Interviewer: The target is the beta-lactamase repressor from Staphylococcus: MTEKAPDISNAEWEIINVLWTQSPLSANHIIEQVQQSKAWNEKTIRTLITRLYKKGLLSREKQDGVYQYTPTVEEDYMKYEKTKTLVNQLYGGDVKSLVLNFVEQKELNEQDLQELHDLLEDLDK

The starting nanobody, numbered sequentially along its chain, is: QVQLVESGGGLVQAGGSLRLSCAASGFTGRIYVTYWYRQAPGKEREWVAAIHWNDGDTEYADSVKGRFTISRDNAKNTVYLQMNSLKPEDTAVYYCYVIQGRYYWGQGTQVTVSA

Computed backbone of the complex, before any changes:
């Protein structure tokens, strides 16, 4: 069986990022955190929370009559899966090509390149 | 080692019933949610039902509401899908899908509903 992650919209990703930083949170607390950086109304955020819950990406439990939400998936796992999907779609599964594209676009300065070089030497042991 | 094993599939006449089981083993923590999905020949995999372990909340696709029931047995770490009033359109491979930190899929069980 090929492992497949649920499709997560950019808007839904903003919600789950909040919960990876701090959880559990009520819907009201999630709204407060998201509104610090996004001009989204409360109804929009509640819709996104509900979609994530229905996708199984959030769990909830009542505490004092109010649902508290927690992510069901690990942040590192989801970031890796999203990155792997991108590499497969845009680079034919070739991770080197992704890295080389950032180098060609000058997204990595000399310090970045030195840190990568040092890391690769440590892994080669 | 994490394993999900579906069972209970088979051939059944339209109007009949089947009960699918999804037995989970090797999980070291709380399972948050279990889904049933199905995939008919030539179609994309589609969601059928969900049960959330924390509060027992259940949800169903419109196409199966009133006919299918998802339930769980905590002691056996097993989720069931009771399928009643089966239609030929329900013919598919049925998969269980578990989220616990990561995504886990079973290998599937075939359900065939004859006219």
């Amino acid at each position: 069986m090929t492992e497949k992650a649920p499709d997560i919209s950019n808007a839904e990703w903003e919600i789950i990022n909040v919960l990876w930083t701090q959880s559990p949170l009520s819907a009201n607390h999630i709204i407060e955190q998201v509104q610090q950086s996004k001009a989204w109304n409360e109804k929009t955020i509640r819709t996104l929370i509900t979609r994530l819950y229905k996708k199984g990406l959030l769990s909830r439990e009542k505490q004092d009559g109010v649902y508290q939400y927690t992510p069901t998936v690990e942040e590192d796992y989801m970031k890796y899966e999203k990155t792997k999907t991108l590499v497969n779609q845009l680079y034919g599964g070739d991770v080197k090509s992704l890295v080389l594209n950032f180098v060609e676009q000058k997204e990595l300065n000399e310090q970045d390149l030195q840190e990568l070089h040092d890391l690769l030497e440590d892994l080669d042991k | 080692q994490v394993q999900l094993v579906e069972s209970g599939g088979g051939l059944v006449q339209a109007g009949g019933s089947l009960r699918l089981s999804c037995a989970a083993s090797g999980f070291t923590g709380r399972i948050y949610v279990t889904y049933w999905y199905r995939q008919a020949p030539g179609k994309e995999r589609e969601w059928v039902a969900a049960i959330h372990w924390n509060d027992g909340d259940t949800e169903y696709a419109d196409s199966v509401k009133g006919r299918f029931t998802i339930s769980r047995d905590n002691a056996k770490n097993t989720v069931y899908l009771q399928m009643n009033s089966l239609k030929p359109e329900d013919t598919a491979v049925y998969y269980c899908y578990v989220i616990q930190g990561r995504y886990y899929w079973g290998q599937g069980t075939q359900v065939t509903v004859s006219a």

Designer: All structures and binding effects here are computed, not measured.

Interviewer: The first mutant is N to V at position 54, in CDR2, where asparagine only grazes the target's R60 and E61. What happens?

Designer: It is a better predicted binder and becomes the running best. Valine rests against E61, and that nonpolar contact seems to outweigh losing the salt bridge from the binder's R30 to E61.

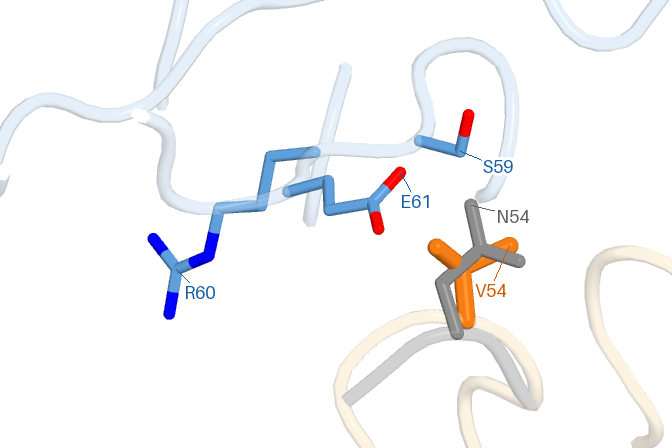
N to V at position 54 beside target S59, R60 and E61, with the old side chain gray, the new orange and target residues blue. Throughout, dashed lines are the polar contacts of just the one model drawn; the text follows the consensus of the predictions, so the two can differ.

Interviewer: What about Y to S at position 103? This CDR3 tyrosine lies against the target's A5, P6, L57, V73, Y77 and M78.

Designer: That is predicted to weaken binding. Serine hydrogen-bonds to Y77, and the binder's R102 loses its salt bridge to target E74. Serine is probably too small and polar to cover this largely hydrophobic patch.

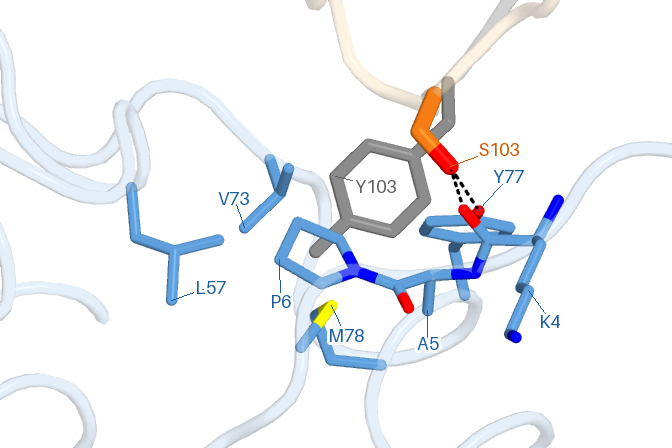
Y to S at position 103, with target P6, V73 and Y77.

Interviewer: And H to F at position 52, in CDR2, where histidine touches target Y53?

Designer: The calculation disfavors it. Phenylalanine reaches both Y53 and K54 on the target, but the binder's R102 loses its bridge to E74. Histidine's compact, polar ring may fit better.

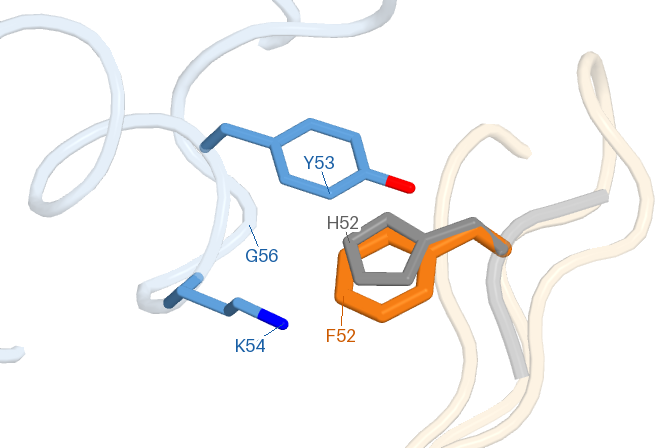
H to F at position 52, with target Y53, K54 and G56.

Interviewer: In CDR1, Y35 hydrogen-bonds to the target backbone at K54, K55 and G56. How does Y to F at position 35 fare?

Designer: It is predicted to boost binding and joins the running best. The hydrogen bonds go, and the ring settles against K55 and G56. Perhaps those bonds never repay the cost of stripping water from the hydroxyl.

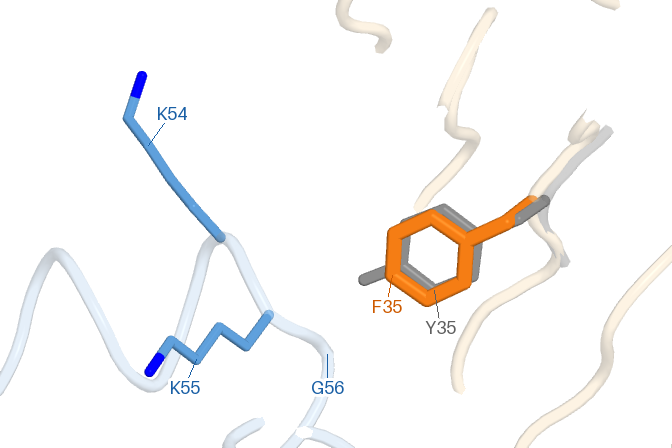
Y to F at position 35, with target K54, K55 and G56.

Interviewer: Next is R to H at position 102, in CDR3. Arginine forms a salt bridge with target E74 and leans on Y77.

Designer: The score is about level, so arginine stays. Histidine hydrogen-bonds to E74 and still touches Y77, suggesting that a full charge is unnecessary.

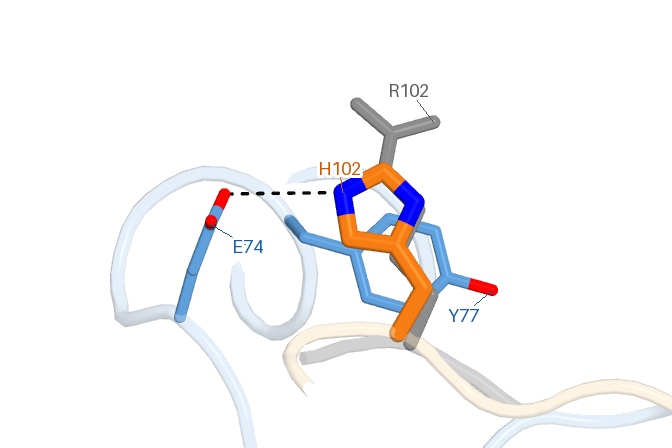
R to H at position 102, with target E74 and Y77.

Interviewer: What of D to F at position 57, where the CDR2 aspartate pairs with target R60?

Designer: Predicted binding hardly moves, and aspartate remains. Phenylalanine meets target Y53 instead, so aromatic contact may offset the lost salt bridge.

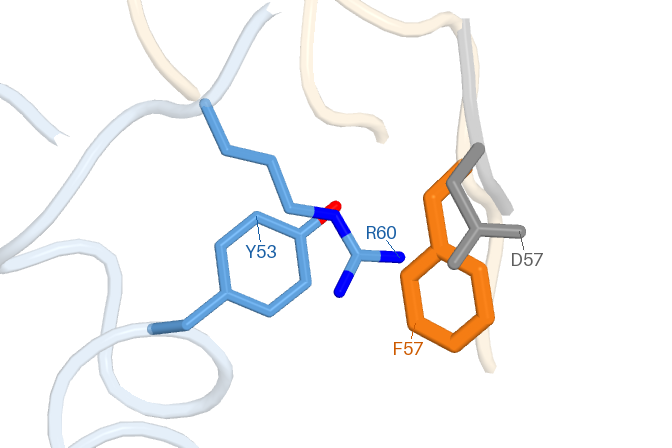
D to F at position 57, with target Y53 and R60.

Interviewer: Now Y to F at position 103, where tyrosine covers the patch around target P6 and Y77?

Designer: The calculation has no real preference, so tyrosine stays. Phenylalanine touches the same residues, which implies that the hydroxyl adds little.

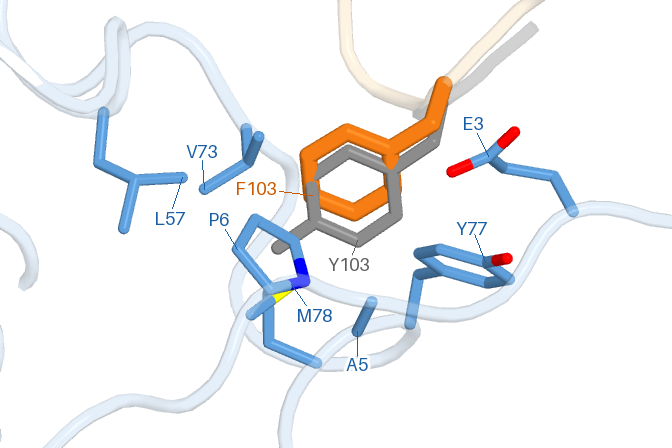
Y to F at position 103, with target P6, V73 and Y77.

Interviewer: And F to W at position 35, where the ring sits against target K55 and G56?

Designer: This mutant is inferior by the score. Tryptophan keeps K55 but loses G56, and contacts shift elsewhere: the binder's Y103 and W105 reach target K4, while its D55 loses contact with Y53. The larger ring may nudge the nanobody out of place.

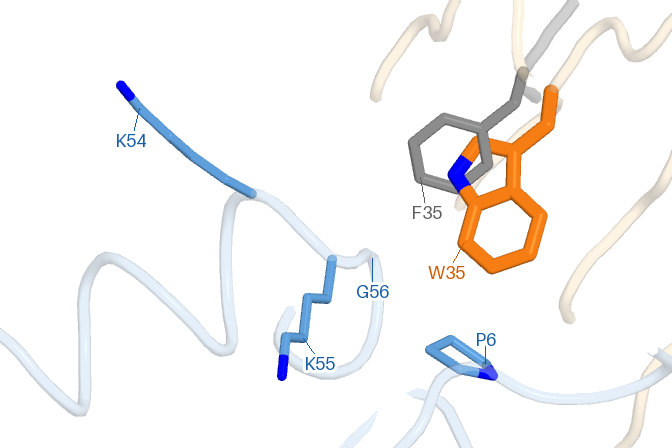
F to W at position 35, with target K54, K55 and G56.

Interviewer: How about H to Y at position 52, again replacing the histidine against target Y53?

Designer: It is a poorer predicted binder. Tyrosine touches Y53 and K54 and hydrogen-bonds to the K54 backbone, but the binder's D55 loses contact with Y53 and its R102 with E74. As with phenylalanine, a bigger ring seems to unsettle the fit despite adding contacts.

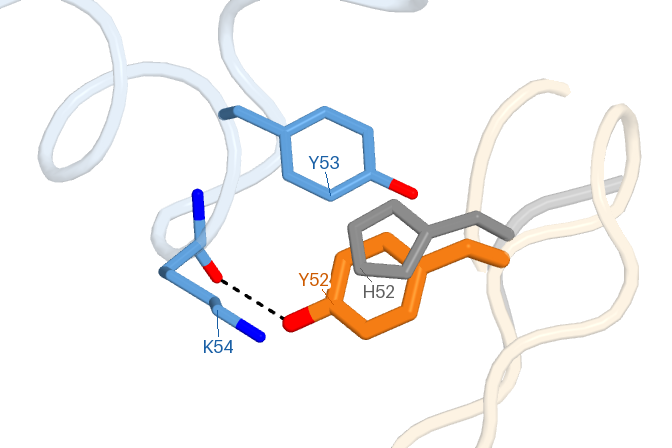
H to Y at position 52, with target Y53 and K54.

Interviewer: Then Q to G at position 100, in CDR3, where glutamine only brushes target T72?

Designer: That is predicted to strengthen binding, and it enters the running best. Glycine also just skims T72, and the binder's Y103 loses target L57 and M78, so the contacts don't explain the gain. Glycine might let the loop bend more comfortably.

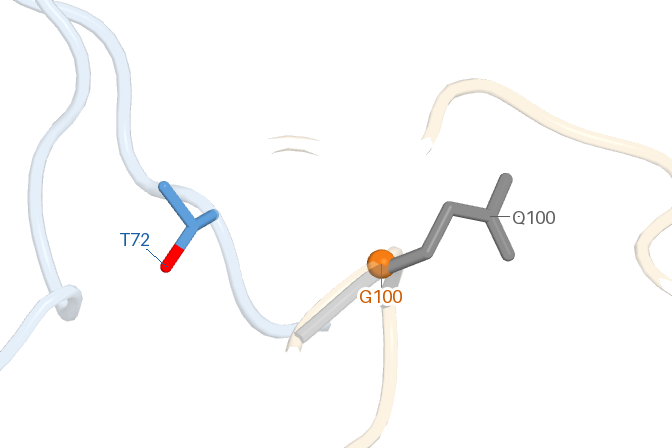
Q to G at position 100, with target T72.

Interviewer: What does V to I at position 54 do, with valine resting on target E61?

Designer: It leaves predicted binding much the same, so valine stays. Isoleucine also meets E61, and its extra carbon apparently adds little.

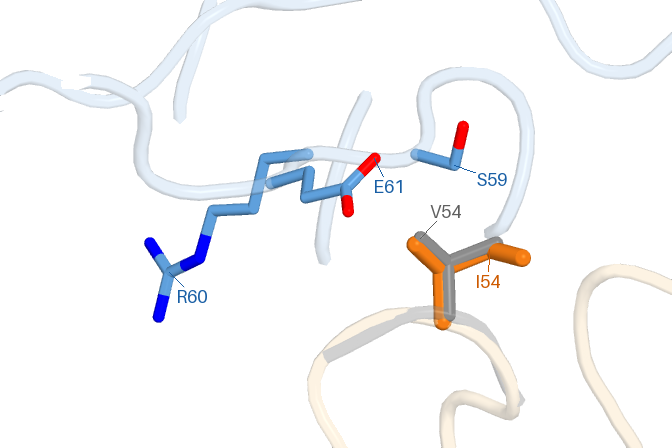
V to I at position 54, with target S59, R60 and E61.

Interviewer: And R to P at position 102, replacing the arginine that contacts target E74 and Y77?

Designer: It is predicted to diminish binding. Proline keeps Y77, but the salt bridge goes, as does the backbone hydrogen bond between the binder's G101 and E74. Proline's rigid ring probably distorts this stretch of the loop.

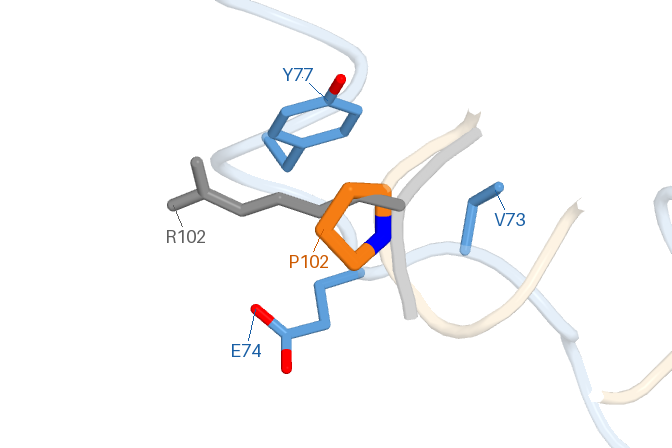
R to P at position 102, with target V73, E74 and Y77.

Interviewer: With G100 now in place, what about R to H at position 102, where arginine still engages target E74 and Y77?

Designer: Once more the score is essentially unchanged, and arginine stays. Histidine keeps Y77 and offers E74 a hydrogen bond, which seems to serve equally well.

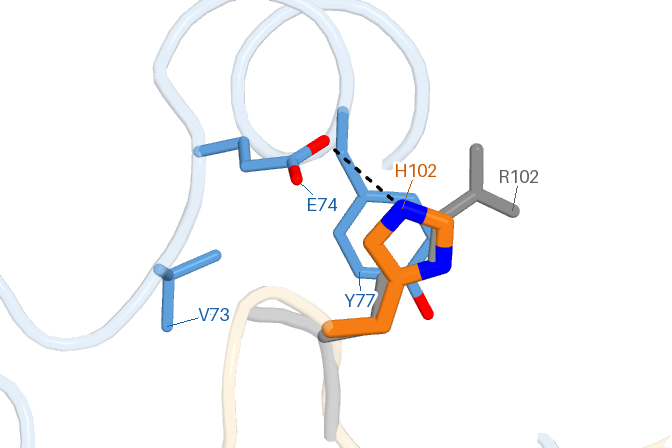
R to H at position 102, with target V73, E74 and Y77.

Interviewer: Next comes Y to L at position 103. Tyrosine now touches target A5, P6, V73, Y77 and E81, and its backbone hydrogen-bonds to Y77.

Designer: The mutant is a comparable predicted binder and is not carried forward. Leucine retains only A5, P6 and Y77. Set beside serine and phenylalanine, this suggests that hydrophobic bulk matters more than aromaticity.

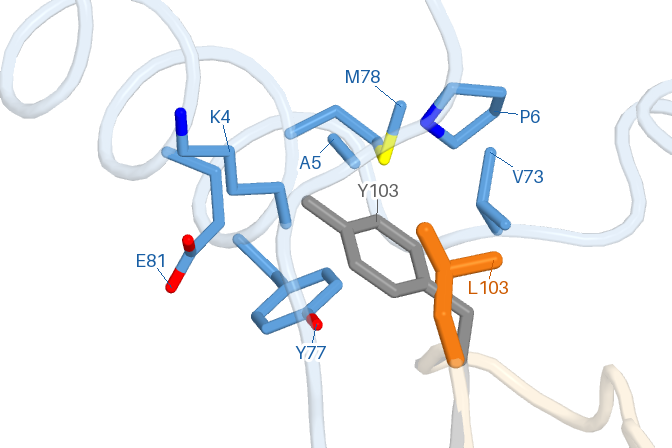
Y to L at position 103, with target A5, P6 and Y77.

Interviewer: What about Y to Q at position 97, a CDR3 residue in faint contact with target P6?

Designer: The calculation rates them about equally, so tyrosine remains. Glutamine makes no lasting contact with the target, and this position appears peripheral.

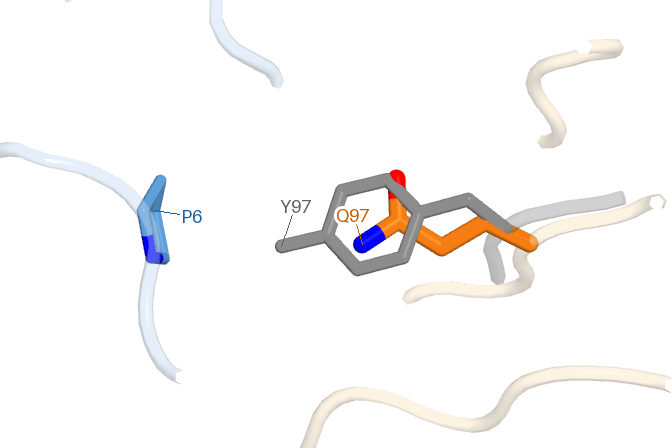
Y to Q at position 97, with target P6.

Interviewer: And H to L at position 52, where histidine lies against target Y53?

Designer: It is a far poorer predicted binder. Leucine still touches Y53, but the binder's D55 loses its hydrogen bond to Y53, and both D55 and D57 lose their salt bridges to target R60. Histidine may help organize this polar cluster in a way a branched hydrocarbon cannot.

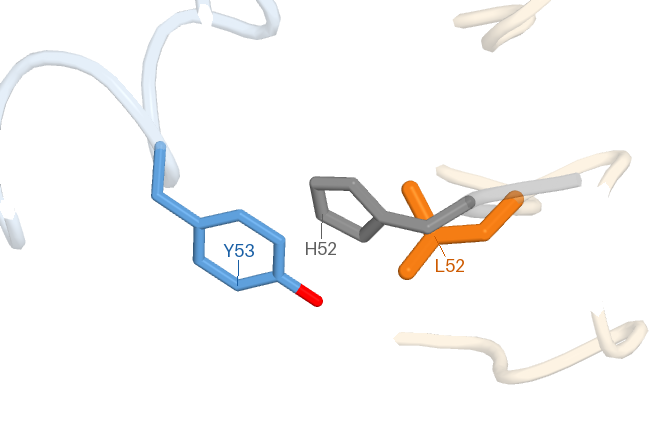
H to L at position 52, with target Y53.

Interviewer: How does R to G at position 102 fare, removing the side chain that meets target E74 and Y77?

Designer: Predicted binding holds about steady, and arginine stays. Glycine only skims target T72, V73 and Y77, while the binder's Y104 picks up contact with Y77. The salt bridge looks dispensable, which points to backbone shape as proline's problem.

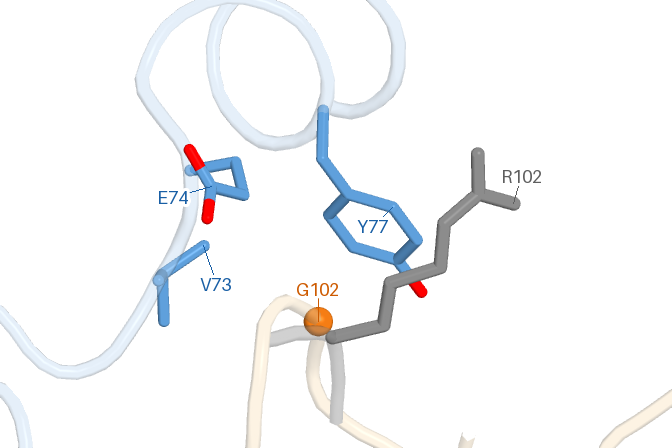
R to G at position 102, with target V73, E74 and Y77.

Interviewer: Which design comes out best overall?

Designer: The one combining N to V at position 54, Y to F at position 35 and Q to G at position 100. It is a far better predicted binder than the start, with a confidently modelled interface: QVQLVESGGGLVQAGGSLRLSCAASGFTGRIYVTFWYRQAPGKEREWVAAIHWVDGDTEYADSVKGRFTISRDNAKNTVYLQMNSLKPEDTAVYYCYVIGGRYYWGQGTQVTVSA

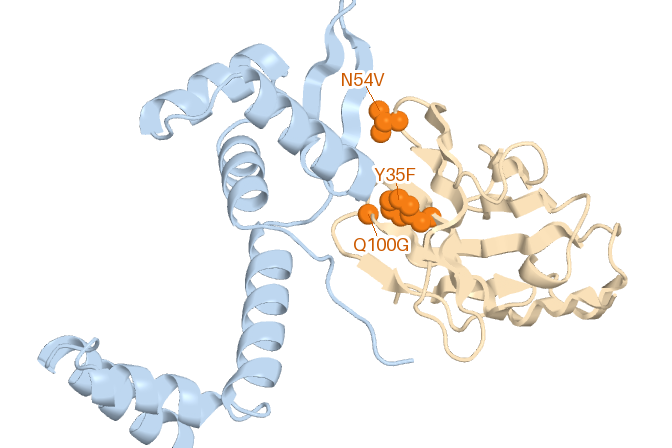
The final complex, with the target pale blue, the binder pale orange and side chains that differ from the start as orange spheres.

Interviewer: So what does this target want from a binder?

Designer: The predictions favor phenylalanine at binder position 35, against target K55 and G56, and valine or isoleucine at 54, against E61. They favor histidine at 52, beside target Y53, with the binder's neighboring D55 and D57 pairing with R60, although D57 can give way to phenylalanine. In CDR3, they favor glycine at 100, a backbone at 101 that hydrogen-bonds to target T72 and E74, and a sizeable hydrophobic residue at 103 over A5, P6 and Y77. Position 97 tolerates glutamine, and 102 needs no charge. The calculations argue against tryptophan at 35, proline at 102, serine at 103, and larger rings or, above all, leucine at 52.